Interviewer: What surface does the binder cover on this target, the DUF1836 domain-containing protein from Erysipelotrichaceae?

Designer: It covers an extended loop and the neighboring helix, where hydrophobic side chains and exposed backbone lie among acidic and other polar groups. All structures and binding changes here are a computational model's predictions, not experimental observations.

Interviewer: The target sequence is: MNTNKLQPILESFTYPAYHEIPDVGLYLDQVVKYINSYLQDFPEMQITGSMVSNYVKQKLISSPHKKTYSRDQIAGLIFIATAKTVLSMDHIRMCLSSLDQFDSYEHAYEAFRSMLHEVLSSLMDASHHIVCAATSSPVSQALENIVITVAHKMYLERYFEEYRQEMEENAKKDDSQS

The starting minibinder is: MSRQRRLAERLMERIKRYAARNGPSPRSRRRLRAVRRLARVFVSSEDGFSDDQVKFLERLLRS

Backbone model:
């Protein structure tokens, strides 16, 4: 297995910056398509309209206004889509209820987004050192551990997808040699 | 319905022309990717897209 194919996918992965997220109000189908457009290489993280409706029903995010979702609601959905791969809904609810410990929703989102990008880039470093920055709060330490866990899972998802593709390619070569 | 389709097509053509005129600077590429992504979302929307969404996209393309 050659892992060089993983590097461009993982190192280039990034969610939108907070102010790149539209605040014009997106309808449900637009929200789903918008978020999933960042997740084309990670199908297990993708969401559906039914999932979003369920997150509203469970009060993980607020109800849409006139059927549209705001920037903050979309940012929250990005976190849920990411964290659901490694956390239960109850644990995600506890994370979201801790958001008032950050200066703002924007600050919390950007901390999450930039940390995920940094950890994914570090996984592709030849040294493979994941250096946890010293933090001053248990909430920040929990966020670091969530992001580190997600990043390793994203790596493994790409690793086994590449493994599957190599197995299929080798089977074709064996068939064509006869 | 046909009005929405024509507006969507005009937005896609504006994005293509903007991409052709704006060079490969990192800021221009990021902005073009963001605008193109949003345009694809709006054009493919099952409910169509609002006038506010169109104005939002046009503002992004002007600067």
């Amino acid at each position: 297995m050659n892992t060089n194919k993983l590097q461009p996918i993982l190192e280039s992965f990034t969610y939108p910056a907070y102010h790149e997220i539209p605040d014009v109000g997106l309808y449900l189908d637009q929200v789903v398509k918008y978020i999933n457009s960042y997740l084309q290489d990670f199908p297990e993280m993708q969401i559906t309209g039914s999932m979003v409706s369920n997150y509203v029903k469970q009060k993980l995010i607020s109800s849409p206004h006139k059927k549209t979702y705001s920037r903050d609601q979309i940012a929250g959905l990005i976190f849920i889509a990411t964290a659901k791969t490694v956390l239960s809904m109850d644990h995600i609810r506890m994370c979201l209820s801790s958001l008032d410990q950050f200066d703002s929703y924007e600050h919390a989102y950007e901390a999450f987004r930039s940390m995920l990008h940094e950890v994914l880039s570090s996984l592709m470093d030849a040294s493979h050192h994941i250096v946890c920055a010293a933090t001053s709060s248990p909430v920040s330490q929990a966020l670091e551990n969530i992001v580190i866990t997600v990043a390793h899972k994203m790596y493994l998802e790409r690793y086994f997808e590449e493994y599957r593709q190599e197995m299929e390619e080798n089977a074709k070569k064996d068939d064509s040699q006869s | 319905m046909s009005r929405q389709r024509r507006l969507a097509e005009r937005l896609m053509e504006r994005i293509k022309r903007y991409a052709a005129r704006n060079g490969p600077s990192p800021r221009s590429r990021r902005r073009l990717r963001a605008v193109r992504r949003l345009a694809r979302v709006f054009v493919s929307s099952e409910d169509g897209f609002s006038d506010d969404q169109v104005k939002f996209l046009e503002r992004l393309l002007r600067s």

How do they fit together?

Designer: The binder's second helix lays R37, L38, V41 and F42 against the target, around its Y34, P22 and L26. The following binder loop passes target D29 and Q30, and the third helix brings Q53 and F56 to target V24. Each trial is compared with the parent, the best design so far.

Interviewer: What happens with F42R+E46K+G48F?

Designer: It underperforms badly in silico. In the parent, binder F42 rests against target L26 and Q30, while the backbones of E46 and G48 hydrogen-bond to target D29 and Q30. The variant cannot be placed reliably, so its contacts are unknown. Burying a charge or crowding a glycine position could each be costly, but the swaps aren't separated.

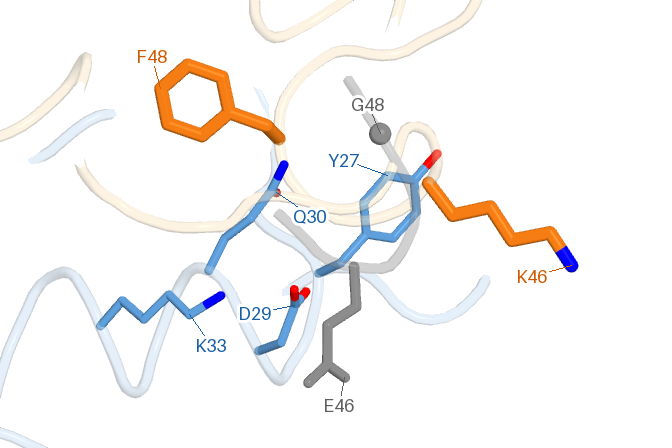
G48F and E46K, laid onto the parent's pose near target Y27, D29, Q30 and K33, with old side chains gray, new ones orange and target residues blue. Throughout, dashed lines are the polar contacts of just the one model drawn; the description keeps to bonds found in a majority of the models.

Interviewer: And L38Q+F49R+D52E?

Designer: The calculation strongly disfavors it, and again the binder's position is uncertain. In the parent, L38 nestles against target P22 and Y34, whereas F49 only grazes target Q30 and D52 only grazes V24. Making that leucine polar is a plausible cause, though this trial alone can't establish it.

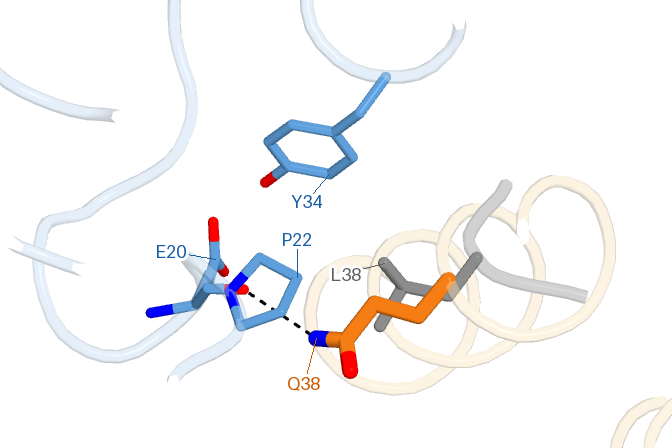
L38Q beside target E20, P22 and Y34.

Interviewer: How does L38Y+D52K+F56K fare?

Designer: It is predicted to diminish binding sharply, with no dependable arrangement to inspect. Binder L38 and F56 both cover target P22, and F56 also covers V24. A bulkier tyrosine and a charged lysine may spoil that hydrophobic fit, and the charge reversal at 52 could contribute.

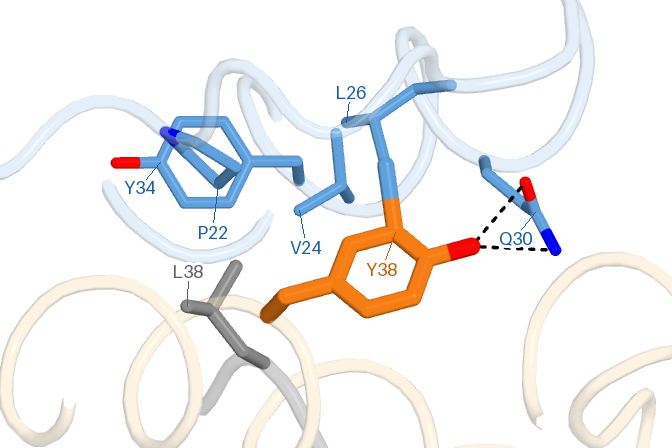
L38Y with target P22, V24, L26, Q30 and Y34.

Interviewer: What about L38Q alone?

Designer: The modelled interaction gets much weaker. The glutamine still meets target P22 and Y34 and adds a hydrogen bond to the backbone of E20, while binder F56 and L60 gain contacts along the target loop. But binder R37 loses its contact with target Y34 and its bonds to the S37 and Y38 side chains. I infer that leucine seats this helix in a way the polar amide cannot.

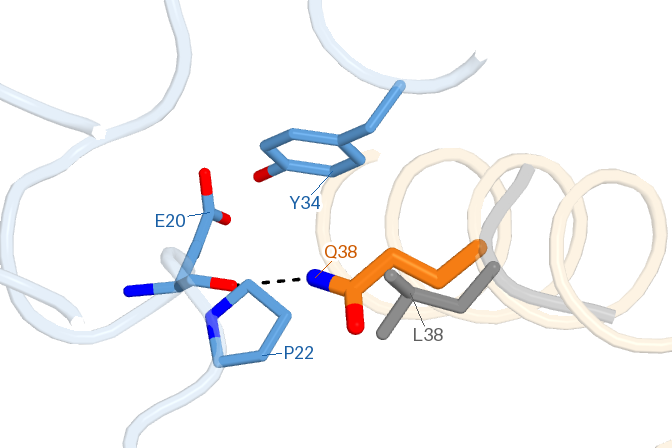
L38Q among target E20, P22 and Y34.

Interviewer: What does E46Q do?

Designer: It outperforms the parent in silico and takes its place. Binder E46 holds a negative charge near target D29. Glutamine keeps the backbone hydrogen bond to D29 and removes that repulsion, which likely explains the gain. Farther away, binder A34 now touches target E20, and binder R30 forms a salt bridge with it, though near the like charge of target R113.

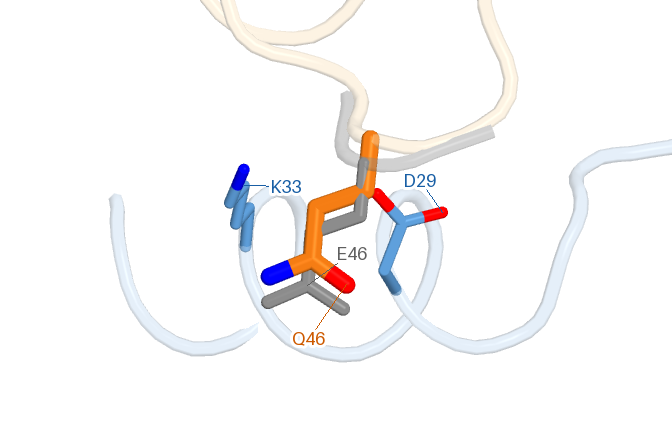
E46Q near target D29 and K33.

Interviewer: And R21E+S44T+S50R?

Designer: This is predicted to boost binding, so all three swaps carry forward. Binder S50 has no lasting contact, but arginine reaches the backbone of target V24 and G25 with hydrogen bonds, and both bonds to and lies against Y27. Its long chain and hydrogen-donating tip suit exposed backbone beside an aromatic ring. T44 keeps the backbone bond to target K33, position 21 stays off the interface, and binder F56 loses touch with target E20. R50 is the likeliest contributor, though it isn't isolated.

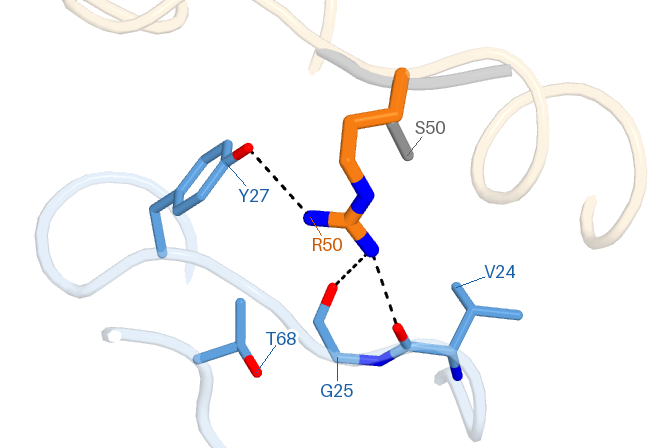
S50R with target V24, G25, Y27 and T68.

Interviewer: Does D52E change anything?

Designer: The calculation is about indifferent, and the parent stays. Either acid leans on target V24, and binder F56 regains target E20. The extra methylene appears to offer little.

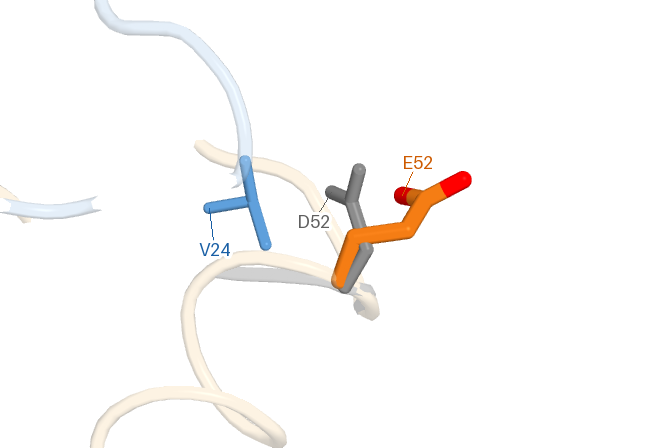
D52E next to target V24.

Interviewer: What comes of R37L+V41Y+D47V?

Designer: It is heavily disfavored by the calculation, which finds no trustworthy placement. In the parent, binder R37 stretches over target Y34, S37 and Y38, hydrogen-bonding to the latter two, and V41 fits among target Q30, K33 and Y34. Leucine can't make those side-chain bonds, and tyrosine may be too large. Any relief from removing binder D47's charge near target D29 doesn't rescue the combination.

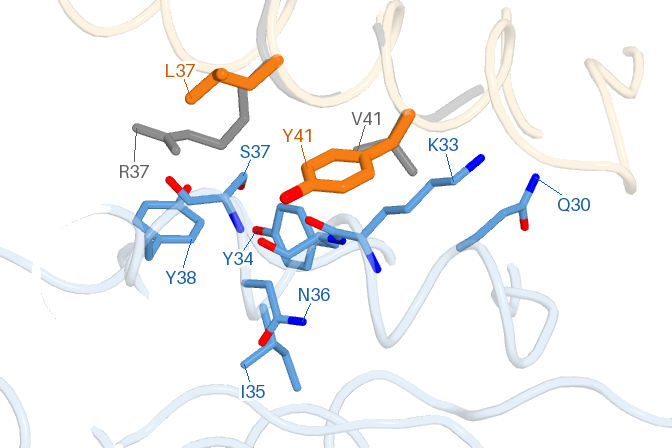
R37L and V41Y, laid onto the parent's pose by target Q30, K33, Y34, S37 and Y38.

Interviewer: And N22H?

Designer: Predicted binding is essentially unchanged, so it isn't kept. Neither asparagine nor histidine in this binder loop makes steady contact with the target.

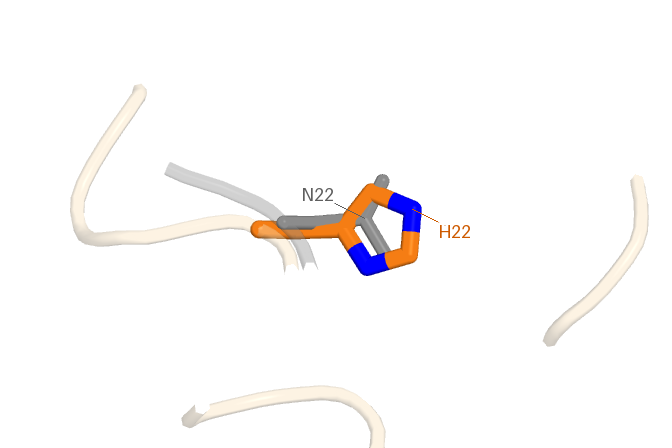
N22H, with no target residue close enough to draw.

Interviewer: How about R29A+R62A?

Designer: It performs about like the parent in silico and is left behind. Neither binder position engages the target, before or after. Binder R30 is no longer close to target R113, without evident benefit.

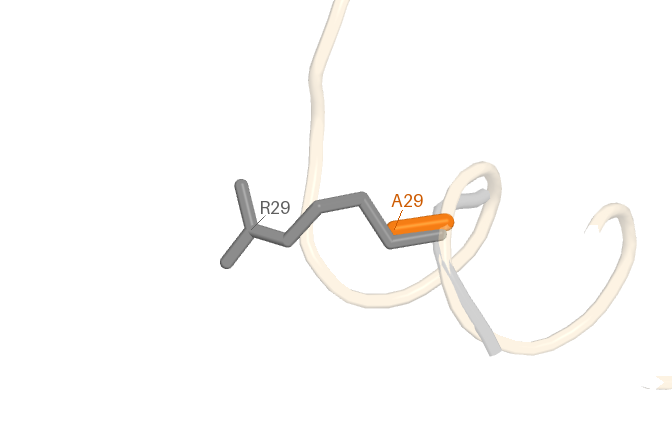
R29A, with no target residue within drawing range.

Interviewer: What follows from F49T+R50N?

Designer: The modelled interaction gets weaker. Binder position 49 only brushes target Q30 either way. N50 keeps a hydrogen bond to target Y27, but no longer lies along its ring or bonds to the V24 and G25 backbone. Binder A34, T44 and D52 also lose contacts, while F42 gains target Q30. Asparagine is probably too short, although F49T may share the responsibility.

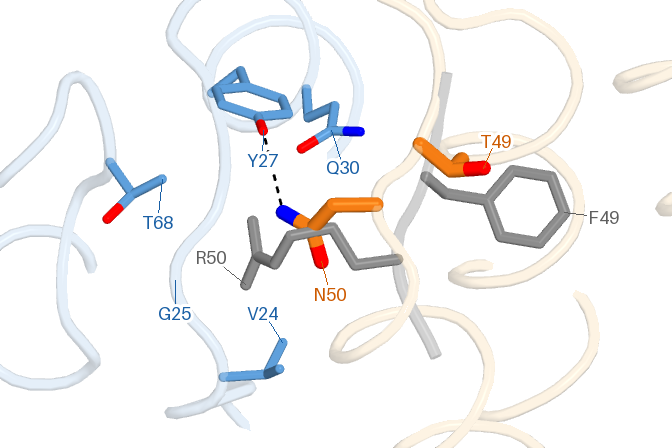
R50N and F49T near target V24, G25, Y27, Q30 and T68.

Interviewer: And V43T+D47E+K55E?

Designer: The calculation rates it about level with the parent, which stays. Binder D47 sits near the like charge of target D29, whereas the longer E47 settles against Y27. That looks useful, but binder S45 loses its hydrogen bond to target Q30, and the effects may offset each other. Binder positions 43 and 55 remain off the interface.

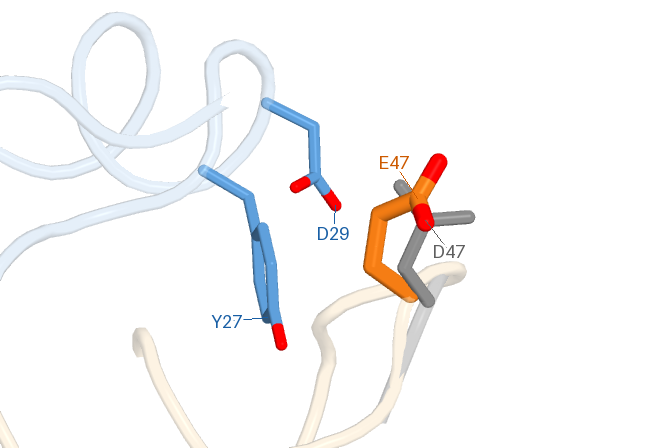
D47E beside target Y27 and D29.

Interviewer: What is the result of S45K+Q53E+L60T?

Designer: It underperforms by a wide margin in silico. Binder K45 forms a salt bridge with target D29, but gives up serine's hydrogen bonds to D29 and Q30. E53 only skims the target, losing glutamine's bonds to Q30 and the G25 backbone; a carboxylate cannot donate them. T60 lets go of target E20, and binder A34, R37 and T44 shed contacts, though F42 gains target P22. The salt bridge seems a poor trade for that network.

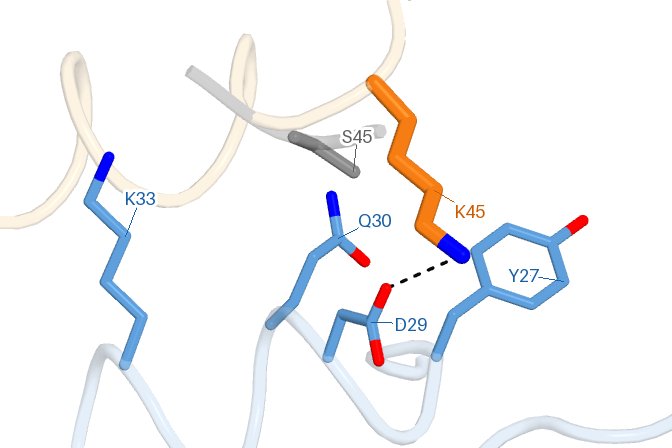
S45K with target Y27, D29, Q30 and K33.

Interviewer: How does V35A+D47E do?

Designer: It is favored by the calculation and becomes the parent. Binder E47 again leaves target D29 for Y27, and this time S45 keeps its bond to target Q30. Binder F56 gains target E20 as A34 loses it. Position 35 makes no steady contact with either side chain. Since D47E also appears in a neutral combination, I can't credit it alone, and the contacts don't explain any part V35A plays.

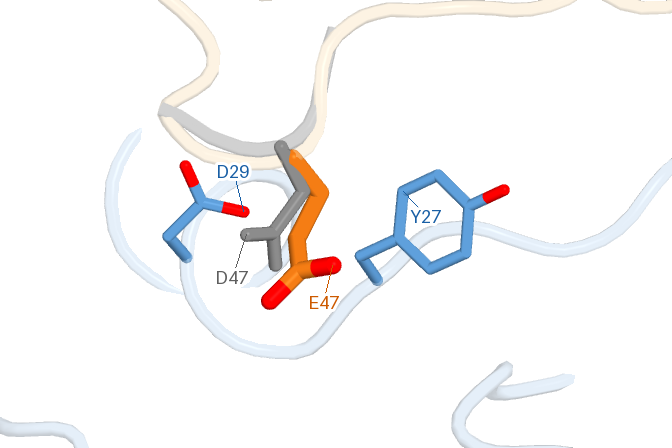
D47E in this variant, near target Y27 and D29.

Interviewer: And V41I?

Designer: The modelled interaction holds roughly steady, so valine stays. Isoleucine at this binder position meets the same target Q30, K33 and Y34. The site seems to accept an extra carbon without rewarding it.

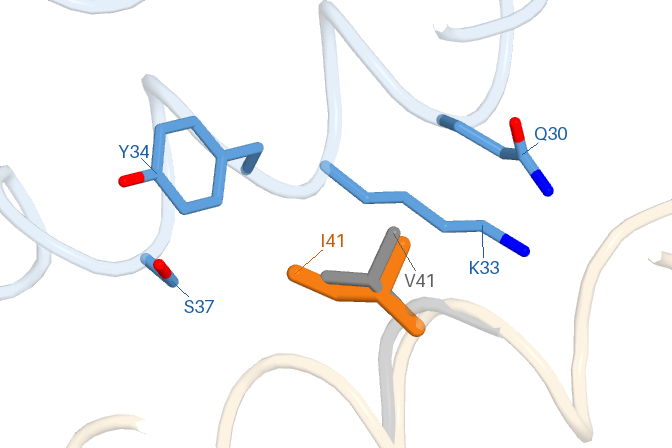
V41I among target Q30, K33, Y34 and S37.

Interviewer: What about R30Q?

Designer: It is predicted to leave binding about the same and isn't adopted. Binder R30's salt bridge with target E20 becomes a hydrogen bond, the repulsion from target R113 disappears, and binder A34 touches E20 again. Losing both an attraction and a repulsion plausibly evens out.

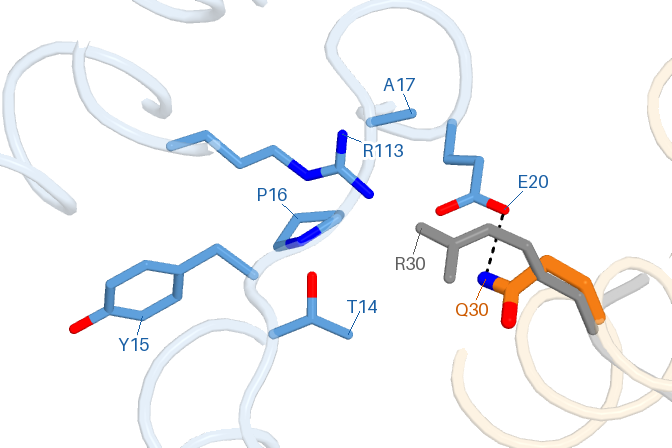
R30Q with target Y15, A17, E20 and R113 among the nearby residues.

Interviewer: What happens with R37M+E47H+R50H?

Designer: It is predicted to diminish binding. Binder M37 still lies against target S37 and Y38, but loses Y34 and arginine's hydrogen bonds. H47 leaves target Y27 and hardly reaches D29, while H50 only grazes Y27 and drops its hydrogen bonds. Each loss could matter, and their shares are unresolved.

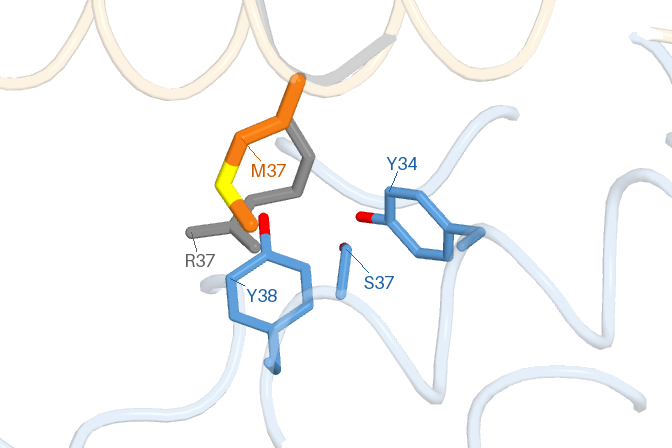
R37M against target Y34, S37 and Y38.

Interviewer: Which design comes out best overall?

Designer: The one carrying R21E+V35A+S44T+E46Q+D47E+S50R. It far outperforms the start in silico, with a confidently predicted interface that also includes a salt bridge from binder R59 to target D23.

Its sequence is: MSRQRRLAERLMERIKRYAAENGPSPRSRRRLRAARRLARVFVTSQEGFRDDQVKFLERLLRS

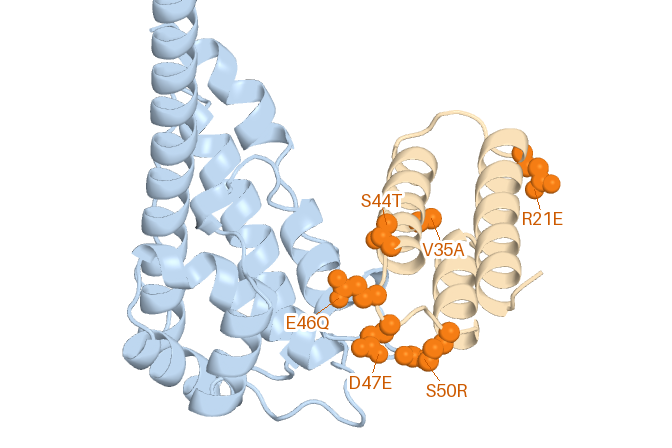
The whole final complex, with the target pale blue, the binder pale orange and side chains that differ from the start as orange spheres.

Interviewer: So what does this target want from a binder?

Designer: The predictions favor a hydrophobic center: binder L38 against target P22 and Y34, valine or isoleucine at 41, F42 on target L26, and F56 along the target loop from E20 to V24. Around it they favor hydrogen bonding, from binder R37 to target S37 and Y38, S45 to D29 and Q30, Q53 to G25 and Q30, and R50 to the loop backbone and Y27. Near target D29, they prefer neutral glutamine at binder 46, and accept a glutamate at 47 that reaches Y27.

They disfavor glutamine at binder 38 and an acid at 46, the clearest lessons because single swaps show them. On the less certain evidence of combined swaps, avoid shortening R37 or R50, putting bulky rings at 38, 41 or 48, and placing charges at 42, 45, 53 or 56.